# Fitting an antibody to the loops and helices of a DUF433 protein

The surface covered by this antibody runs from a loop bearing arginine, lysine and methionine, along a short helix, to a second helix rich in acidic side chains. It belongs to a DUF433 domain-containing protein from a Poribacteria bacterium, and the sequence shown may be just one domain of that protein. All structures and binding outcomes here come from computation, and none has been measured at the bench.

Target sequence: MKKSMNKVNKMPKRTYKRVNLGKYIVADPYICHGKPTFKGTRKMVHCLIEAFESGFSIDELVDEAELPRAAIVEAIELAAKAVKKYYSVPYPKPKPIEEVIKEEAASSGGVTAGDKG

Starting antibody Fv: VH: DVQLQESGPSLVKPSQTLSLTCSVTGDSITSDSWSWIRKFPGNRLEYMGYVDSDGETYYNPSLKSRISITRDTSKNQYYLDLNSVTTEDTATYYCANFESKYWGQGTLVTVSA VL: DIVLTQSPATLSVTPGNSVSLSCRASQSTEDWVHWYQQKSHESPRLLIKYLLIRASGIPSRFRGRGRGTRFRLSINSVETEDFGMYFCQQAFSPPYTFGGGTKLEIK

The prefixes H: and L: mark the antibody's heavy and light chains, and residues without a prefix belong to the target. Numbering is sequential along each chain and follows no antibody convention.

In the starting model, L:Glu30 and L:Trp32 of CDR-L1 join L:Phe92 of CDR-L3 around Arg42. CDR-L2 stretches from Met44 across the helix at Cys47 to Ser54 and on to Phe56 and Glu64. The framework residues L:Arg63 and L:Arg67 form salt bridges with the acidic region. Each candidate is made from the working design, the best so far, and is compared with it.

## H:S33A, L:Y50V and L:F92R

Together, H:S33A, L:Y50V and L:F92R give a large predicted loss, so the starting antibody remains the working design. H:Ser33, in CDR-H1, has no steady target contact, but L:Tyr50 rests on Met44 and Cys47, and L:Phe92 lies against Arg42. Valine offers less reach than tyrosine, and the new arginine could repel Arg42. Either might be responsible, but the candidate has no reliable modelled pose and the mutations cannot be judged separately.

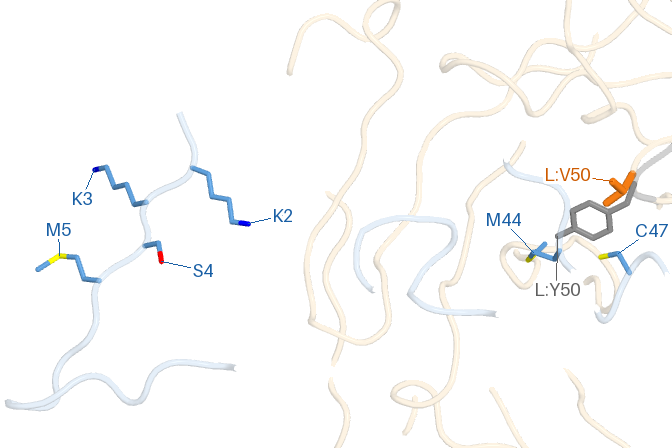
The site of L:Y50V with Met44, Cys47 and Lys2 to Met5, showing the old side chain in gray, the new one in orange and target residues in blue. Here and below, any dashes link polar atoms that lie close in one sampled model; the text goes by what most predictions agree on, which may be fewer bonds.

## L:W32S

L:W32S is predicted to diminish binding and is set aside. L:Trp32 packs against Cys32, Arg42 and Met44 and hydrogen-bonds to the Arg42 backbone. With serine, the antibody cannot be placed on the target with confidence. A small hydroxyl side chain probably cannot replace an indole, which supplies both a broad nonpolar face and a hydrogen-bond donor.

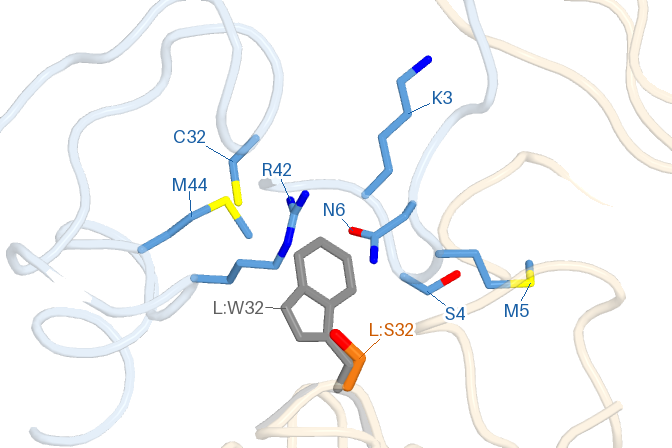
The site of L:W32S with Cys32, Arg42, Met44 and Lys3 to Asn6.

## L:Y50I, L:A91Y and L:F92Q

The combination of L:Y50I, L:A91Y and L:F92Q is predicted to bind far worse and is dropped. It removes the rings that meet Met44, Cys47 and Arg42, and adds a bulky one in CDR-L3, where L:Ala91 has no steady contact. Lost packing and new crowding are both plausible causes, but no dependable pose emerges to distinguish them.

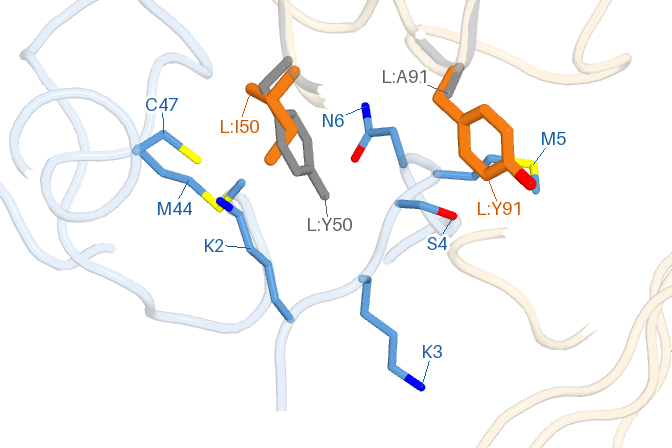
L:Y50I and L:A91Y laid onto the earlier design's pose, with Met44, Cys47 and Lys2 to Asn6.

## L:F92W

L:F92W brings a large predicted gain and enters the working design. Like phenylalanine, the tryptophan packs against Arg42 and hydrogen-bonds to it through the antibody backbone. Its backbone now also bonds to Asn6. The larger, electron-rich indole is a good partner for arginine, so better packing may contribute along with the new bond.

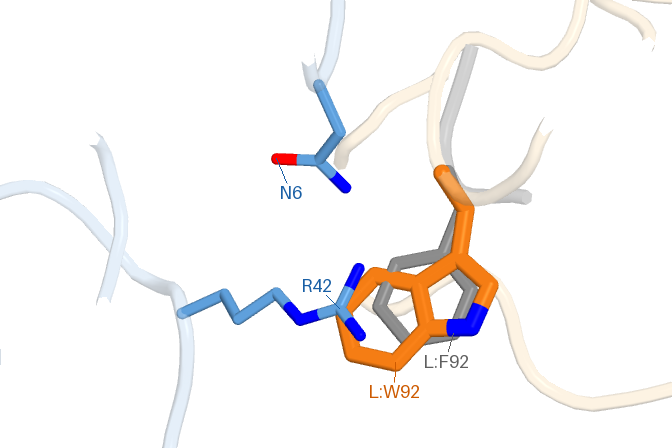
The site of L:F92W with Asn6 and Arg42.

## H:D52Q, L:Y50R and L:R54H

A large predicted loss follows from H:D52Q, L:Y50R and L:R54H, and none is kept. The pose shifts. In CDR-H2, H:Asp52 gives up a salt bridge with Lys7, and its replacement leans on Lys3. L:Arg50 retains Cys47 and bonds to the Arg42 backbone, but loses Met44. L:His54 keeps the packing and its own backbone bond to Ser54, while the arginine's bond to the Ser54 backbone disappears. Any of these losses could contribute.

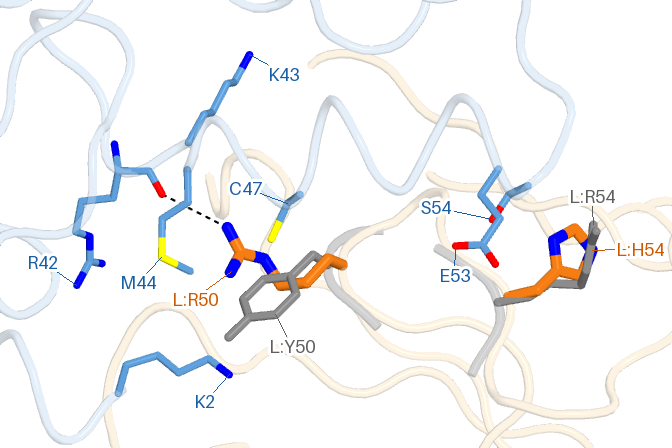
The sites of L:Y50R and L:R54H with Arg42, Lys43, Met44, Cys47, Glu53 and Ser54.

## L:D31N

L:D31N is predicted to boost binding and is carried forward. In CDR-L1, L:Asp31 only grazes Lys43. The asparagine brushes Arg42, Lys43 and Cys47, and neighbouring L:Glu30 gains packing against Lys43. Such light contacts do not fully explain the gain, though a neutral amide may be easier to bury at the interface than a carboxylate with no firm partner.

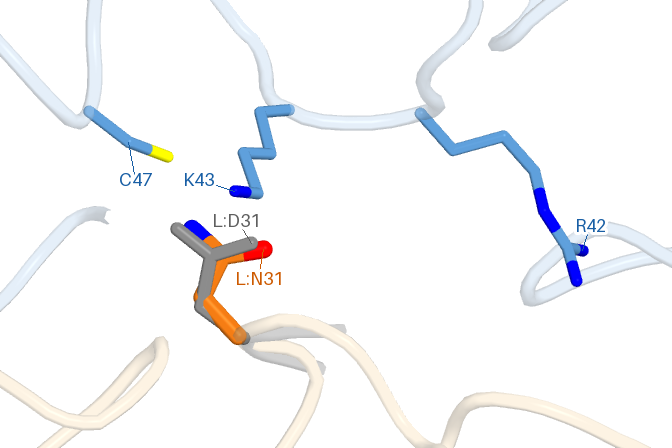
The site of L:D31N with Arg42, Lys43 and Cys47.

## L:E30D

Shortening the side chain with L:E30D produces a predicted loss, and glutamate stays. L:Glu30 packs against Thr41 and Lys43 and hydrogen-bonds to the Arg42 backbone. Aspartate keeps Lys43 and forms a salt bridge with it, but loses the Thr41 and Arg42 contacts. Elsewhere, L:Lys49 pairs with Glu50, while the H:Glu56 salt bridge to Lys10 and the L:Gly66 backbone bond to Glu64 vanish. Reach along the loop appears to matter more here than an added charge pair.

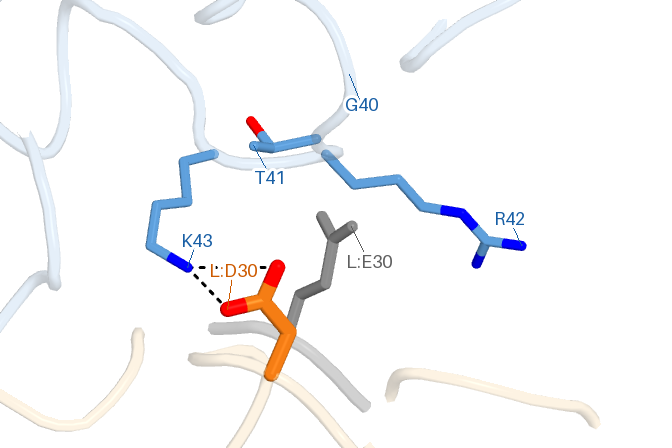
The site of L:E30D with Gly40, Thr41, Arg42 and Lys43.

## L:S93D

Predicted binding is essentially unchanged by L:S93D, which is not adopted. Neither serine nor aspartate makes steady target contact at this CDR-L3 position. The salt bridge from H:Glu56 to Lys10 is lost again, this time without evident cost, which suggests that it contributes little.

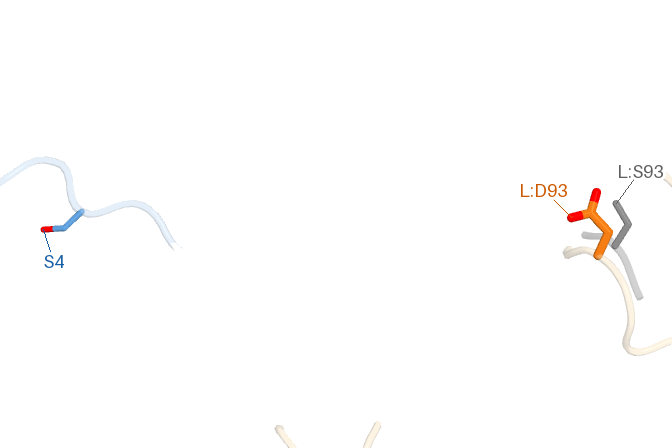
The site of L:S93D with Ser4.

## H:F98G

H:F98G makes no appreciable predicted difference, and the working design stands. H:Phe98, in CDR-H3, packs against Lys7, whereas glycine has no steady contact. H:Glu56 also releases Lys10. That a whole ring can go without penalty suggests that this contact near the target's N-terminus is peripheral.

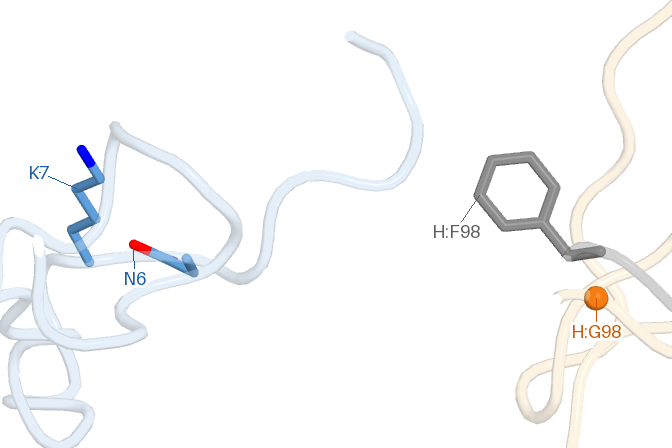
The site of H:F98G with Asn6 and Lys7.

## H:D52E

With H:D52E, the antibody is predicted to bind about as well as before, so aspartate is retained. In the current working design, H:Asp52 pairs with Lys10. The longer glutamate finds no steady partner, the pose shifts, and H:Glu56 loses Lys10 too. These heavy-chain salt bridges seem dispensable, as charge pairs exposed to water often are.

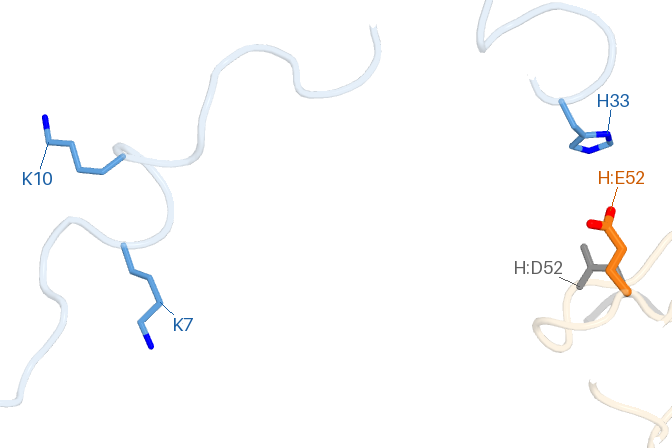
The site of H:D52E with the target's Lys7, Lys10 and His33.

## L:Y50L

The L:Y50L candidate is predicted to bind worse and is discarded. Leucine still touches Cys47 but loses Met44. H:Glu99 gains packing on Lys3 and hydrogen bonds to the backbone of Lys3 and Ser4, without making up the deficit. Hydrophobicity alone seems insufficient at L:50, where a flat ring can span the methionine and the cysteine.

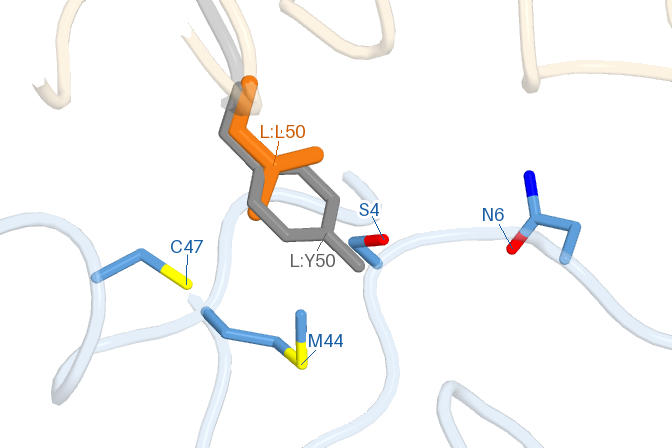
The site of L:Y50L with Ser4, Asn6, Met44 and Cys47.

## H:F98H, L:T29L and L:I53V

H:F98H, L:T29L and L:I53V yield a predicted gain, and all three join the working design. H:His98 lacks the Lys7 contact of phenylalanine, and L:29, in CDR-L1, has no steady contact before or after. L:Val53 keeps the isoleucine's packing on Glu50 and Ala51 but loses Cys47. The pose shifts, L:Leu52 gains Ala65, and the links from H:Glu56 to Lys10 and from L:Gly66 to Glu64 disappear. A smaller residue may let CDR-L2 settle better against the helices, but no single mutation can be credited.

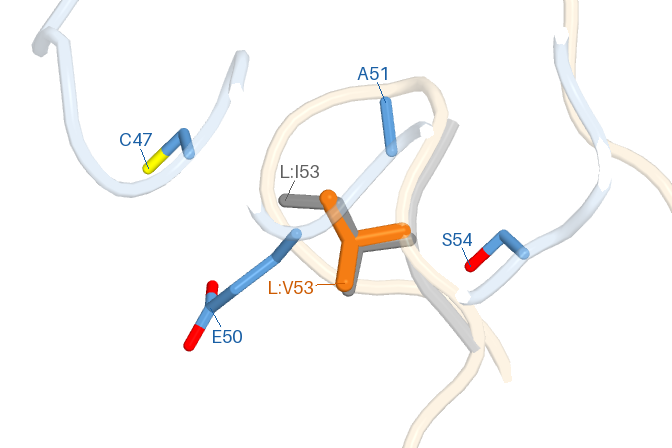
The site of L:I53V with Cys47, Glu50, Ala51 and Ser54.

## L:Y50H

L:Y50H leaves predicted binding about level, and tyrosine is kept. Histidine packs against both Met44 and Cys47, just as tyrosine does. Compared with leucine, this supports the inference that a flat ring covering both residues is what counts, and that the tyrosine hydroxyl is not essential.

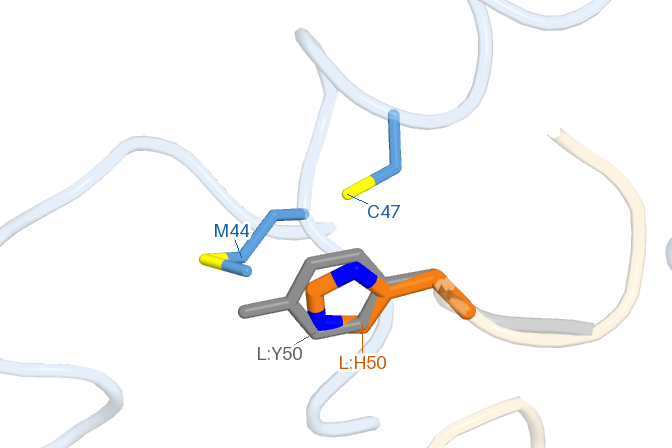
The site of L:Y50H with Met44 and Cys47.

## L:E30I, L:V53T and L:W92M

Combining L:E30I, L:V53T and L:W92M is predicted to diminish binding greatly, and the working design is unchanged. L:Ile30 packs against Arg42 and Lys43, but loses Thr41 and cannot make glutamate's hydrogen bond to the Arg42 backbone. L:Thr53 keeps Glu50 and trades Ala51 packing for a bond to the Cys47 backbone. L:Met92 only skims Arg42, without the tryptophan's packing or backbone bond. A weakened hold on Arg42 is a likely cause, though the mutations are not isolated.

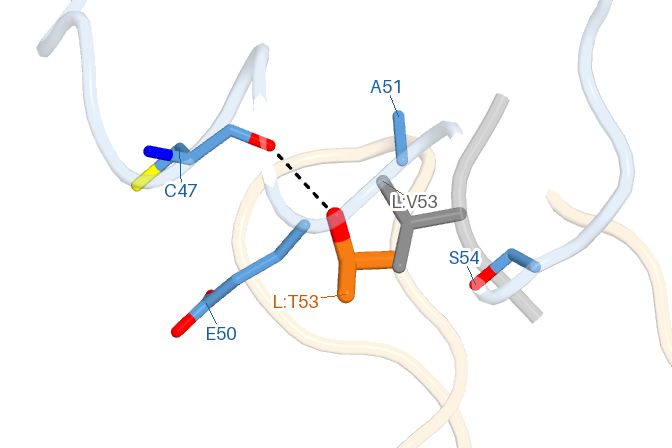
The site of L:V53T with Cys47, Glu50, Ala51 and Ser54.

## L:Y50W, L:R54N and L:W92K

The candidate carrying L:Y50W, L:R54N and L:W92K shows a large predicted loss and is not kept. L:Trp50 preserves packing on Met44 and Cys47. L:Asn54 still packs on Ser54 and bonds to it through its own backbone, but lacks the arginine's bond to the Ser54 backbone. L:Lys92 has no steady target contact, perhaps because Arg42 repels it. L:Asn31 gains packing on Lys43, while L:Glu30 loses Thr41. The contacts point toward L:92 and L:54, without proving the larger ring at L:50 harmless.

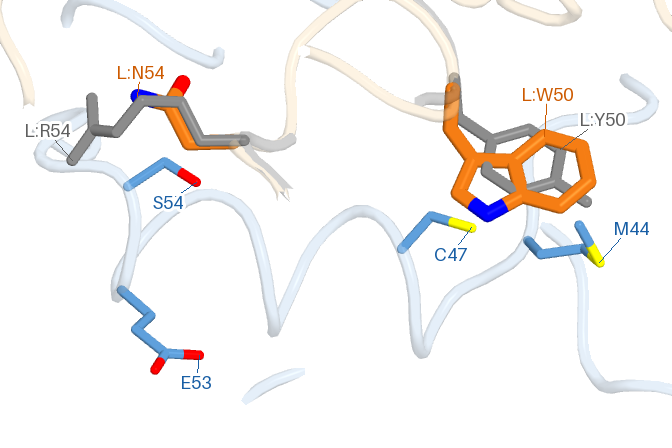
The sites of L:Y50W and L:R54N with Met44, Cys47, Glu53 and Ser54.

## The resulting design

The best design carries H:F98H, L:T29L, L:D31N, L:I53V and L:F92W. It is predicted to bind far better than the starting antibody, and its interface is modelled with confidence.

Final antibody Fv: VH: DVQLQESGPSLVKPSQTLSLTCSVTGDSITSDSWSWIRKFPGNRLEYMGYVDSDGETYYNPSLKSRISITRDTSKNQYYLDLNSVTTEDTATYYCANHESKYWGQGTLVTVSA VL: DIVLTQSPATLSVTPGNSVSLSCRASQSLENWVHWYQQKSHESPRLLIKYLLVRASGIPSRFRGRGRGTRFRLSINSVETEDFGMYFCQQAWSPPYTFGGGTKLEIK

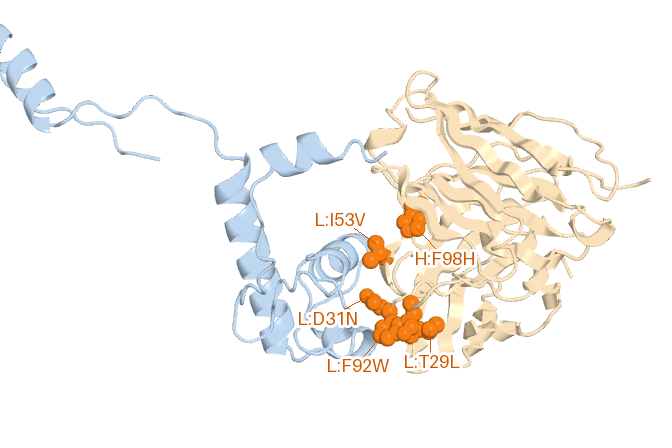
The whole final complex, with the target in pale blue, the antibody in pale orange and side chains that differ from the start as orange spheres.

## What this target asks of a binder

The predictions favor an interface carried by the light chain, with a firm hold around Arg42. Tryptophan suits both L:32 and L:92, where it provides a broad face for the arginine. Glutamate at L:30 has the length to bond to the loop backbone, and neutral asparagine is preferred to aspartate at L:31.

Along the helices, the predictions favor a flat ring at L:50, tyrosine or histidine, spanning Met44 and Cys47. The best design places nonpolar residues at L:52 and L:53 and arginine at L:54 against Ser54, though none of these is tested alone. Its basic framework residues complement the acidic surface, also without a direct test: L:Lys49 pairs with Glu50, L:Arg63 with Glu60, L:Arg65 with Glu64, and L:Arg67 with Asp63 and Glu66.

The predictions argue against shrinking L:Trp32, shortening L:Glu30 or putting an aliphatic side chain at L:50. Non-aromatic residues at L:92 are also suspect, although they appear only in combinations. Heavy-chain contacts with Lys7 and Lys10 can be lost at little predicted cost, and are unlikely to make up for weaker packing around Arg42 and Met44.